The target is hypoxanthine-guanine phosphoribosyltransferase from Candidatus Hepatoplasma crinochetorum.

Target sequence: MGTENNYLLKTIKTDQEINKAVSNLAKILNNRFNNEKVVFIIIMKGGLYLGLDLARKCKFDIAFDFIYSNSYYLNKKLNKPKITYKKTIDLKNENIIIIDDLIDSGETIFKIIKILKKQKPLSISVIALYNKRRNNEFLKDIKKYICFSEIPPGFLLGYGLDYDEKYRNLNYLGIIKSNNIKE

The binder is a 71-residue minibinder, and its starting sequence is the first reference: NPALERILYKLHRRSNDELADKAIKLVLRYMRAGKGIKRHLRAARRFARKHPDSDAVQFYVLQLARLERSQ

Structure prediction before any mutation:
């Protein structure tokens, strides 16, 4: 594990703060899904850490499936998400929780929800570390649970968030520091 | 320029920073106008000089400078 305020990243949510937020969310889910089975759909690879940490704190049965999503929304030619979903769990009449790292417009998650709804699940909810938008038009009718209501501005890394497959495995959330950046 | 588009997407995906988002949008305008990477980098550096304390903006300029050298 890297040291705090080292030459690369500034810590903005510690391991302890993340653990507390995930524990609080697990308590909410334990009350909602008492004695039920839930399928966690983890959006790979950013949702991996949150999804697994949350599952280990829940007291109901959890099955897992995984979806890969690739979207280049800054370029309109590549503005459609490519969704890779190799189903291993039957979702008919199941409670579904989709887990991602960050929510922006919610368009990609909405398209995933449409795909999952074809299996006629009982319910669909969304969990993320942070919602970058105050309002997600695409997800207006979807129950959302967000770990952190506020995050300081910066370029976010850690706890599932990578840059070129680096920093993903940090147990904290950080931002890039300019005092160690060289051209 | 596919490499430039990938860098801009990666940076935007991880950004929770209004100044970095403005810098990305500036470069998108240059890309739509057909400007070369040197002009993108010059514009980004000009923006970054106005915001020396923004770690996100400085990191963004670094990624553009690295891309320019690799082309």
């Amino acid at each position: 594990m890297g040291t705090e305020n080292n030459y690369l990243l500034k810590t903005i949510k510690t391991d302890q703060e993340i653990n507390k937020a995930v524990s609080n969310l697990a308590k909410i889910l334990n009350n909602r899904f008492n004695n039920e089975k839930v399928v966690f759909i983890i959006i790979m690879k950013g949702g991996l850490y949150l999804g697994l940490d949350l599952a280990r704190k829940c007291k109901f049965d959890i099955a897992f499936d995984f979806i890969y999503s690739n979207s280049y929304y800054l370029n309109k030619k590549l503005n459609k998400p490519k969704i890779t979903y190799k189903k291993t769990i039957d979702l008919k009449n199941e409670n579904i929780i989709i887990i991602d790292d960050l929510i922006d417009s919610g368009e990609t998650i909405f398209k995933i929800i449409k795909i999952l709804k074809k299996q006629k699940p009982l319910s669909i909810s969304v969990i993320a570390l942070y919602n970058k938008r105050r309002n997600n038009e695409f997800l207006k009718d979807i129950k959302k649970y967000i770990c952190f209501s506020e995050i300081p501005p910066g370029f976010l890394l850690g706890y599932g968030l990578d840059y070129d497959e680096k920093y993903r495995n940090l147990n904290y959330l950080g931002i890039i520091k300019s005092n160690n950046i060289k051209e | 320029n596919p490499a430039l588009e990938r860098i801009l997407y990666k940076l935007h995906r991880r950004s929770n920073d209004e100044l970095a988002d403005k810098a990305i949008k500036l470069v998108l305008r240059y890309m739509r106008a057909g400007k070369g990477i040197k002009r993108h980098l010059r514009a980004a550096r000009r923006f970054a000089r106005k915001h020396p304390d923004s770690d996100a903006v400085q990191f963004y300029v670094l990624q553009l400078a690295r891309l320019e050298r690799s082309q």

Every structure and every binding outcome described here is computed by a model; none has been measured.

## Positions 8 and 63

Does a mutant with proline in place of Leu8 and aspartate in place of Gln63 tend to improve or spoil binding to the target? It is predicted to spoil it, by a large margin, and the reference stays as it is. Leu8, in helix 1, only grazes the target's Leu74. Gln63, in helix 4, hydrogen-bonds to the target's Tyr163 and packs against it. In the mutant the model finds no placement it trusts, so there are no new contacts to compare. Proline disrupts helices, which may be part of the trouble, but the pair cannot be separated.

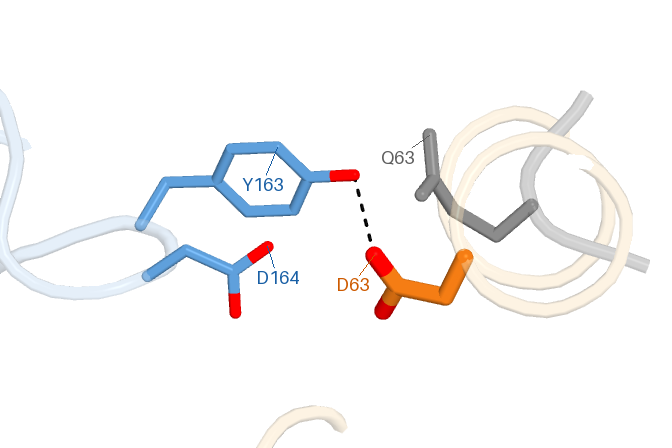
Aspartate in place of the binder's Gln63, shown with the target's Tyr163 and Asp164; the old side chain is gray, the new one orange and the target's residues blue. Here and below, any dashes link polar atoms that lie close in one sampled model; some don't hold up in repeat predictions, and the text doesn't count them.

## Positions 11 and 69

What change in affinity should we expect from alanine in place of Leu11 with glutamine in place of Arg69? A predicted decrease, so the reference is kept. Leu11, in helix 1, packs against the target's Phe155 and Tyr163, while Arg69, in helix 4, lightly touches the target's Glu183. Again the mutant has no reliable pose. Alanine is much smaller than leucine and probably covers those two aromatic rings poorly, though the change at 69 may contribute.

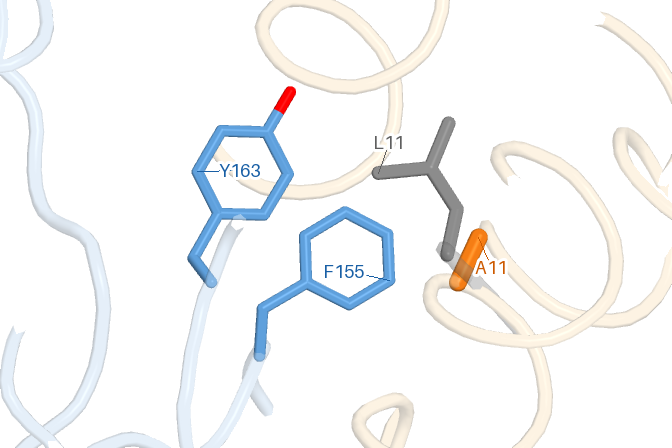
Alanine in place of the binder's Leu11, near the target's Phe155 and Tyr163.

## Positions 5 and 61

Are aspartate in place of Glu5 and histidine in place of Val61 tolerated without loss of affinity? Yes, and predicted affinity even improves; both substitutions enter the reference. Glu5, in helix 1, packs on the target's Asn75. Asp5 packs on Tyr73, Leu74 and Asn75, and its side chain hydrogen-bonds to the backbone of Leu74 and Asn75. In helix 4, Val61 had a slight contact with Glu183, and His61 has no steady one. Arg13 gives up its salt bridges to the target's Asp100 and Asp101, so the gain has a price. The shorter acid's fuller contacts are a likely reason, though position 61 changed too.

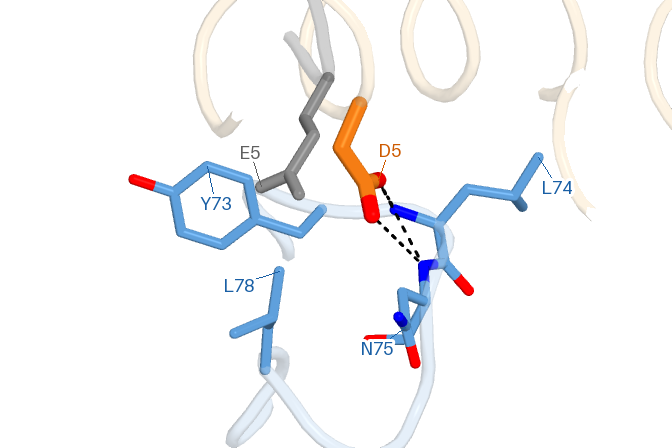
Aspartate in place of the binder's Glu5, with the target's Tyr73, Leu74, Asn75 and Leu78.

## Positions 17 and 24

What happens to binding when the binder carries glutamate in place of Asp17 and leucine in place of Ile24? Binding probably deteriorates, and badly; the reference is unchanged. Asp17 sits in the loop after helix 1, against the target's Pro153 and Gly154. Ile24, in helix 2, just reaches Leu74. Both substitutions look modest, since charge is kept at one site and greasiness at the other. Yet the model loses confidence in the pose, and the contacts do not say why.

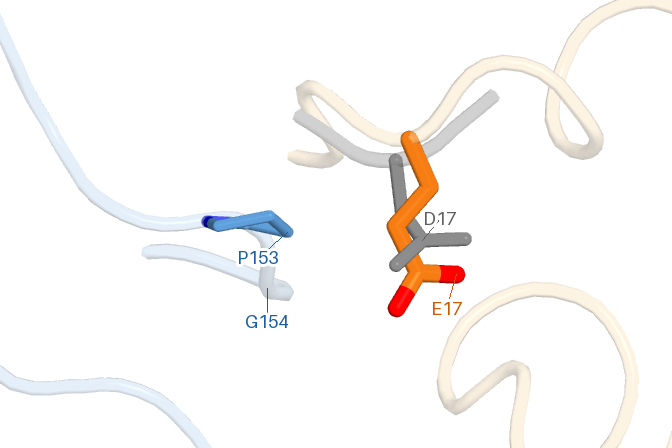
Glutamate in place of the binder's Asp17, beside the target's Pro153 and Gly154.

## Positions 6 and 11

Does alanine in place of Arg6, joined by valine in place of Leu11, tend to improve or spoil binding? The prediction is that it spoils it, and the reference stands. Arg6, in helix 1, packs on the target's Tyr72 and Tyr73; Ala6 keeps only Tyr73. Leu11 packs on Phe155 and Tyr163; Val11 merely brushes Phe155. Arg13 recovers its salt bridges to Asp100 and Asp101, but that does not rescue the mutant. Both new side chains are smaller, and the lost packing probably costs more than the regained charge pairs return.

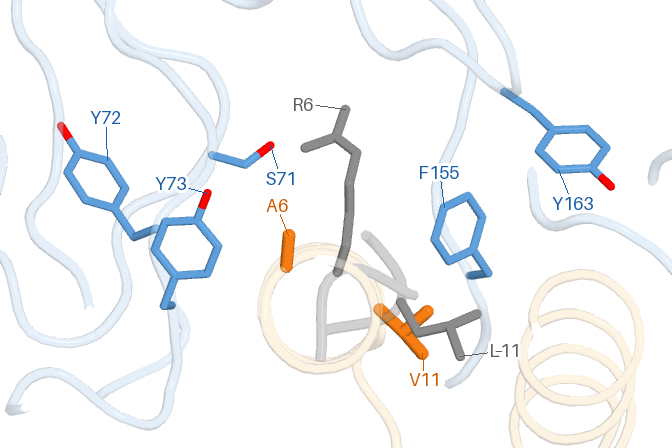
Alanine in place of Arg6 and valine in place of Leu11 on the binder, with the target's Ser71, Tyr72, Tyr73, Phe155 and Tyr163.

## Position 8

What is the expected affinity change when methionine alone stands in place of Leu8? A decrease, according to the model, so the reference remains. The old and new side chains make the same faint contact with the target's Leu74, and Arg13 even gains salt bridges to Asp100 and Asp101. Nothing in these contacts explains the loss.

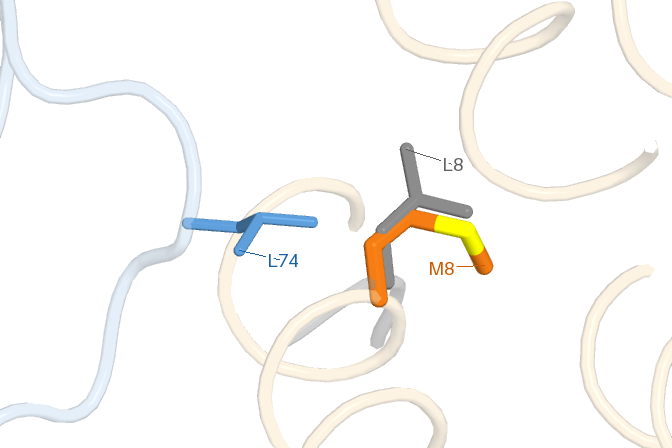
Methionine in place of the binder's Leu8, near the target's Leu74.

## Positions 5 and 16

Can the binder take leucine in place of Asp5 and tyrosine in place of Asn16 without losing affinity? No, a large loss is predicted, and the reference is retained. Asp5 has the contacts we met earlier, including side-chain hydrogen bonds to the target's backbone. Asn16, in the loop after helix 1, packs on Tyr130 and Leu156. Its side chain hydrogen-bonds to the backbone of Ile151 and Pro152, and its own backbone pairs with that of Gly154. The mutant has no dependable pose. Leucine cannot make aspartate's hydrogen bonds, and tyrosine is far bulkier than asparagine; either could be responsible.

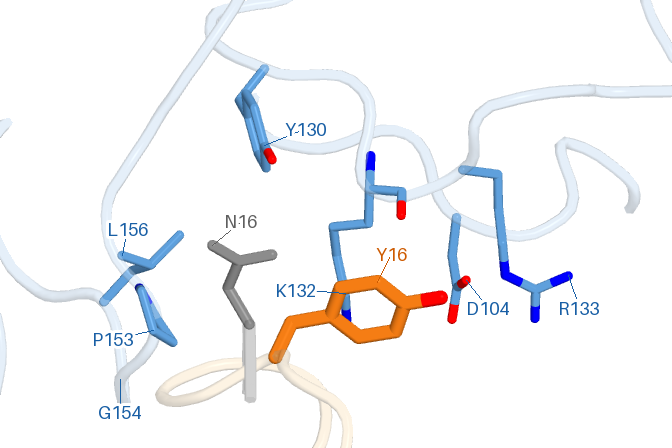
Tyrosine in place of the binder's Asn16, laid onto the earlier design's pose, with the target's Asp104, Tyr130, Lys132, Arg133, Pro153, Gly154 and Leu156.

## Positions 55 and 56

What happens to binding when serine stands in place of Asp55 and threonine in place of Ala56? Binding probably deteriorates, and the reference is not replaced. Both sites are in helix 4. Asp55 packs on the target's Lys177 and Ser178 and hydrogen-bonds to the backbone of Ser178. Ser55 moves its attention to Ile176 and the backbone of Phe155. Ala56 packs on Phe155, whereas Thr56 barely meets it. Lys10 gains a salt bridge to Asp162, but Asp5 loses its hydrogen bond to the backbone of Leu74. The weaker packing at 56 may matter; the contacts do not settle it.

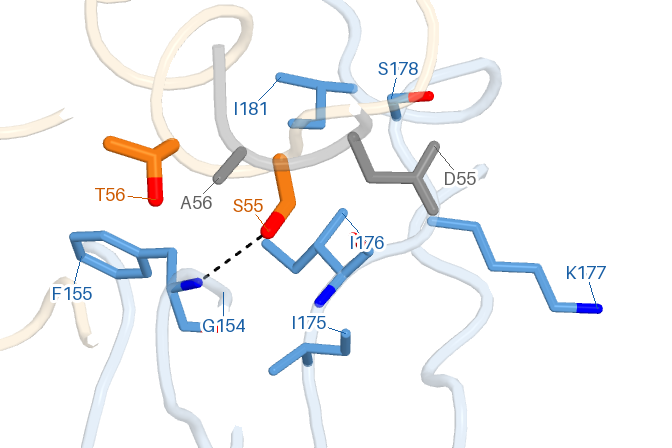
Serine in place of Asp55 and threonine in place of Ala56 on the binder, with the target's Gly154, Phe155, Ile175, Ile176, Lys177, Ser178 and Ile181.

## Position 14

Does glutamine in place of Arg14 tend to improve or spoil binding? It is predicted to improve it, and this single substitution joins the reference. Arg14, in helix 1, forms salt bridges with the target's Asp101 and Asp162, but also lies near the like-charged Arg168. Gln14 gives up the salt bridges, yet still hydrogen-bonds to the backbone of Asp162, adds one to the backbone of Leu156, and packs on Phe155 and Leu161. Removing a positive charge from beside Arg168 is a plausible benefit. Lys10 also exchanges a salt bridge with Asp164 for one with Asp162.

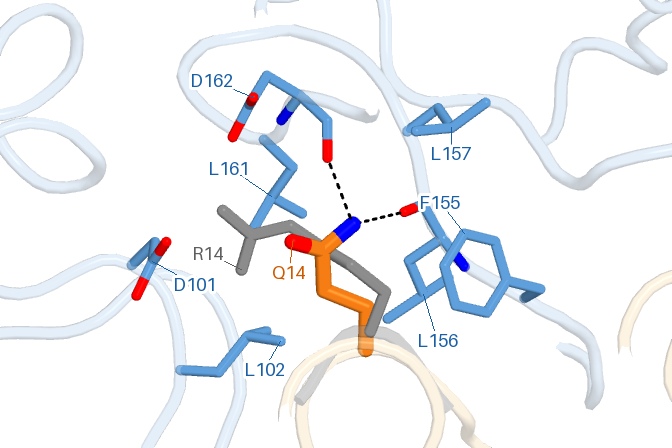
Glutamine in place of the binder's Arg14, among the target's Asp101, Leu102, Phe155, Leu156, Leu157, Leu161 and Asp162.

## Positions 5, 59 and 62

What affinity change is expected from serine in place of Asp5, asparagine in place of Phe59 and phenylalanine in place of Leu62? A large decrease, by prediction; the reference holds. Phe59, in helix 4, packs on the target's Tyr7, Phe155, Tyr163 and Ile176. Leu62, in the same helix, packs on Tyr7, and Asp5 still holds the backbone of Leu74. The mutant's pose is not trustworthy. Polar asparagine is probably a poor stand-in for phenylalanine among those mostly aromatic neighbors, but three substitutions share the blame.

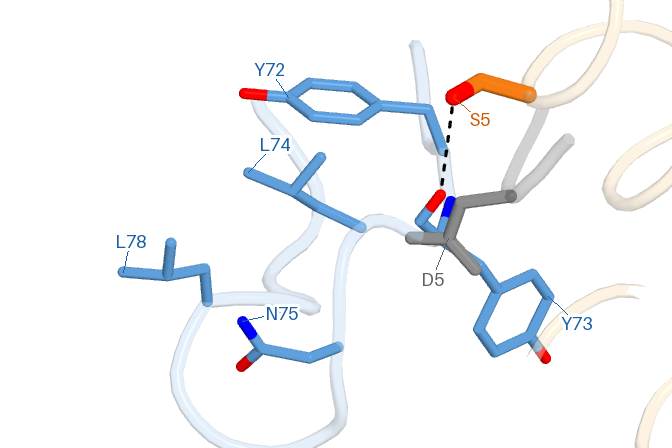
Serine in place of the binder's Asp5, with the target's Tyr72, Tyr73, Leu74, Asn75 and Leu78.

## Positions 11 and 63

Are isoleucine in place of Leu11 and phenylalanine in place of Gln63 tolerated? No, affinity is predicted to fall sharply, and the reference stays put. Ile11 still packs on the target's Phe155, and Phe63 still packs on Tyr163. What vanishes is Gln63's pair of hydrogen bonds, to Tyr7 and Tyr163. Phenylalanine has no polar group to replace them, which is a likely part of the loss.

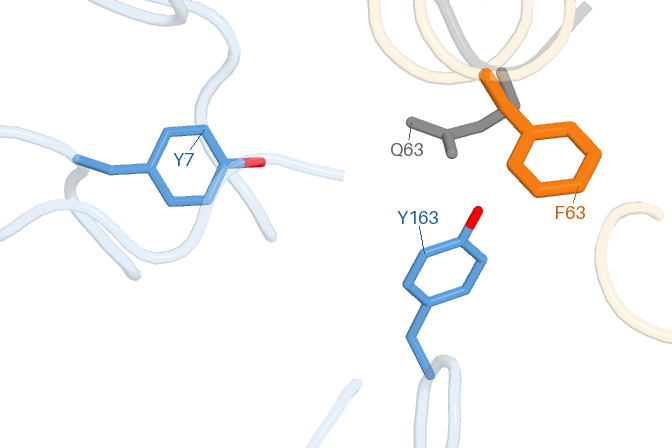
Phenylalanine in place of the binder's Gln63, with the target's Tyr7 and Tyr163.

## Positions 5, 59 and 63

What happens when the binder carries valine in place of Asp5, tyrosine in place of Phe59 and methionine in place of Gln63? Binding probably deteriorates greatly, leaving the reference alone. No firm pose emerges. Valine and methionine cannot supply the side-chain hydrogen bonds of Asp5 and Gln63, a probable handicap. Tyrosine at 59 keeps the ring but adds a polar group, and its separate effect is unknown.

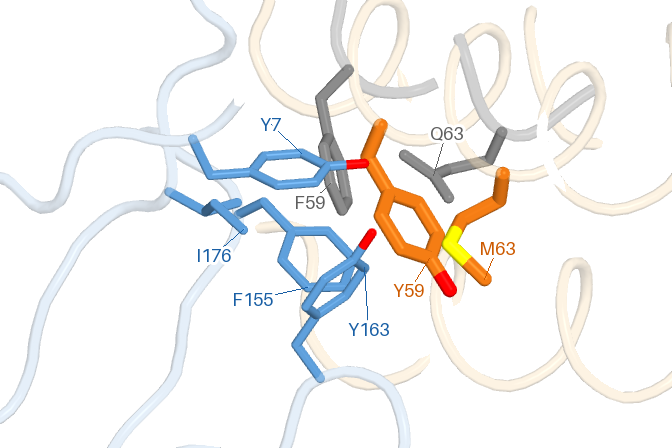
Tyrosine in place of Phe59 and methionine in place of Gln63 on the binder, with the target's Tyr7, Phe155, Tyr163 and Ile176.

## Positions 11 and 61

Does phenylalanine in place of Leu11, with valine in place of His61, tend to improve or spoil binding? It tends to improve it, the model predicts, and both substitutions are carried forward; position 61 is back to its starting residue. Leu11 packs on the target's Phe155 alone, while Phe11 packs on Phe155 and Tyr163. Residue 61 only skims Glu183 either way. The larger aromatic side chain probably suits the two aromatic neighbors, though the pair was tested together.

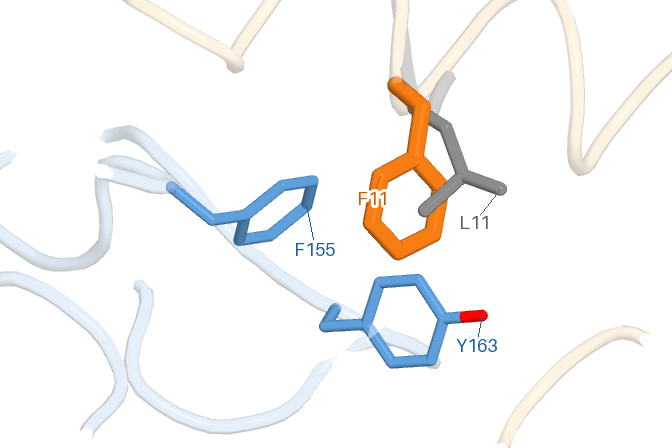
Phenylalanine in place of the binder's Leu11, near the target's Phe155 and Tyr163.

## Positions 8, 40 and 55

What is the expected affinity change for methionine in place of Leu8, alanine in place of His40 and glycine in place of Asp55? An increase, by prediction, and all three enter the reference. This is puzzling. Asp55 has a salt bridge with the target's Lys177 and hydrogen bonds to Ser178, and Gly55 keeps only faint touches. Met8 and Ala40, the latter in helix 3, have no steady contact. Ala56 does gain packing on Phe155, but the contacts do not explain the improvement or say which substitution brings it.

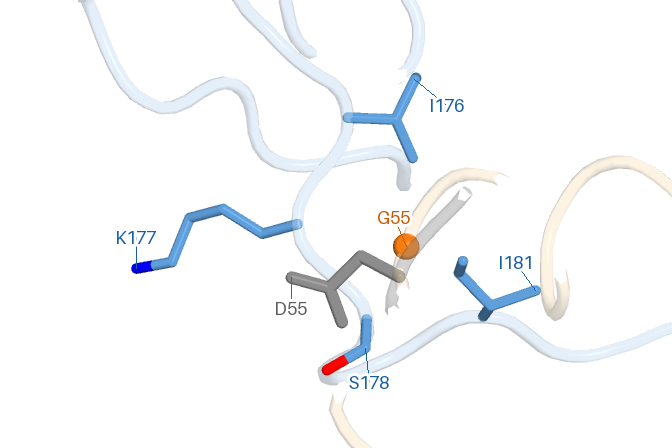
Glycine in place of the binder's Asp55, with the target's Ile176, Lys177, Ser178 and Ile181.

## Positions 17 and 66

Are asparagine in place of Asp17 and tyrosine in place of Arg66 tolerated without loss of affinity? No, affinity is predicted to drop, and the reference is kept. Asp17 packs on the target's Pro153; Asn17 only brushes Gly154. Arg66, in helix 4, hydrogen-bonds to Tyr7, and Tyr66 has no steady contact. Phe59 also stops packing on Tyr7. The loss of contact at both sites probably contributes.

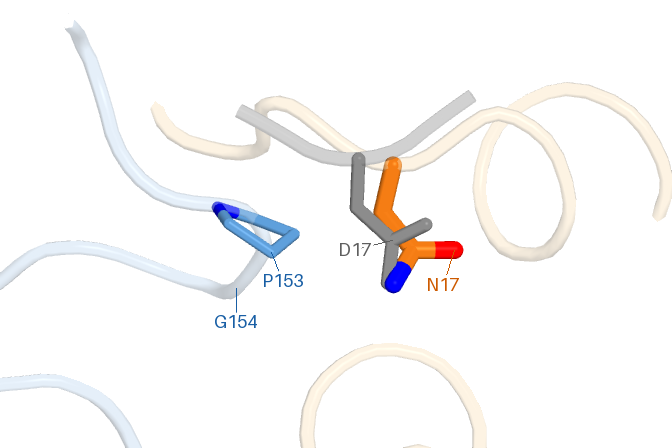
Asparagine in place of the binder's Asp17, beside the target's Pro153 and Gly154.

## Positions 28 and 52

What happens to binding with asparagine in place of Leu28 and arginine in place of Pro52? Binding probably stays level, and the reference is not updated. Leu28, in helix 2, packs on the target's Asn75, a contact Asn28 loses. Residue 52, in a loop, grazes Ser178 before and after. Leu28's contact may therefore be worth little, unless Arg52 offsets its loss.

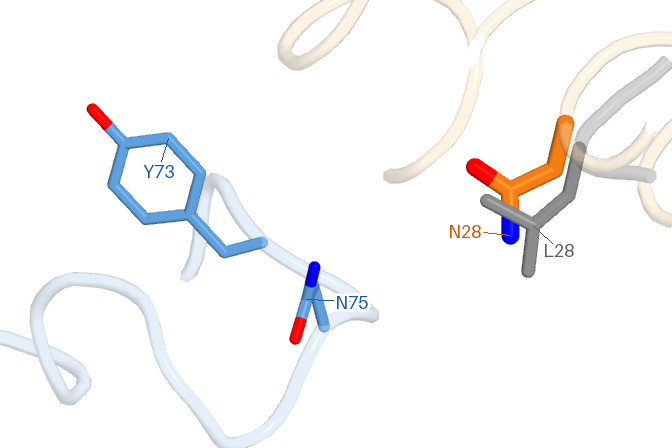
Asparagine in place of the binder's Leu28, with the target's Tyr73 and Asn75.

## What this target wants from a binder

The best design overall is the reference left standing, with Asp5, Met8, Phe11, Gln14, Ala40 and Gly55 as its changes. It is predicted to bind far better than the start: NPALDRIMYKFHRQSNDELADKAIKLVLRYMRAGKGIKRALRAARRFARKHPDSGAVQFYVLQLARLERSQ

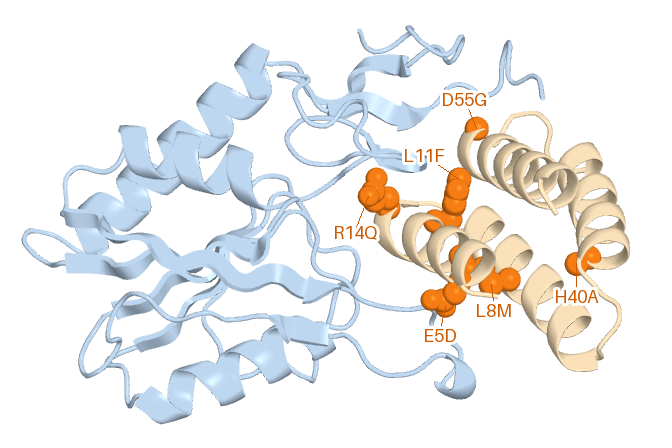
The whole final complex, with the target in pale blue, the binder in pale orange and the side chains that differ from the start as orange spheres.

The predictions favor a helix 1 that offers a short acid at 5, a large aromatic at 11 and a neutral, hydrogen-bonding glutamine at 14. Only the glutamine was tested alone. At 5, glutamate, leucine, serine and valine all belong to weaker designs; at 11, so do alanine, valine, isoleucine and leucine. Most of those comparisons involve other substitutions too.

In helix 4, they favor phenylalanine at 59, against the target's Tyr7, Phe155, Tyr163 and Ile176, and glutamine at 63, bonded to Tyr163. Aspartate, phenylalanine and methionine at 63 all appear in mutants that fare far worse, always in company. In the loop, keeping Asn16 and Asp17 looks prudent.

What to avoid, on this evidence, is shrinking position 11, giving up the polar side chains at 5 and 63, or crowding position 16. Arg13's salt bridges to Asp100 and Asp101 are present in the final design, but regaining them did not rescue weaker mutants. Glycine at 55 comes with an improvement that remains unexplained, so it is a result to test again, not a rule.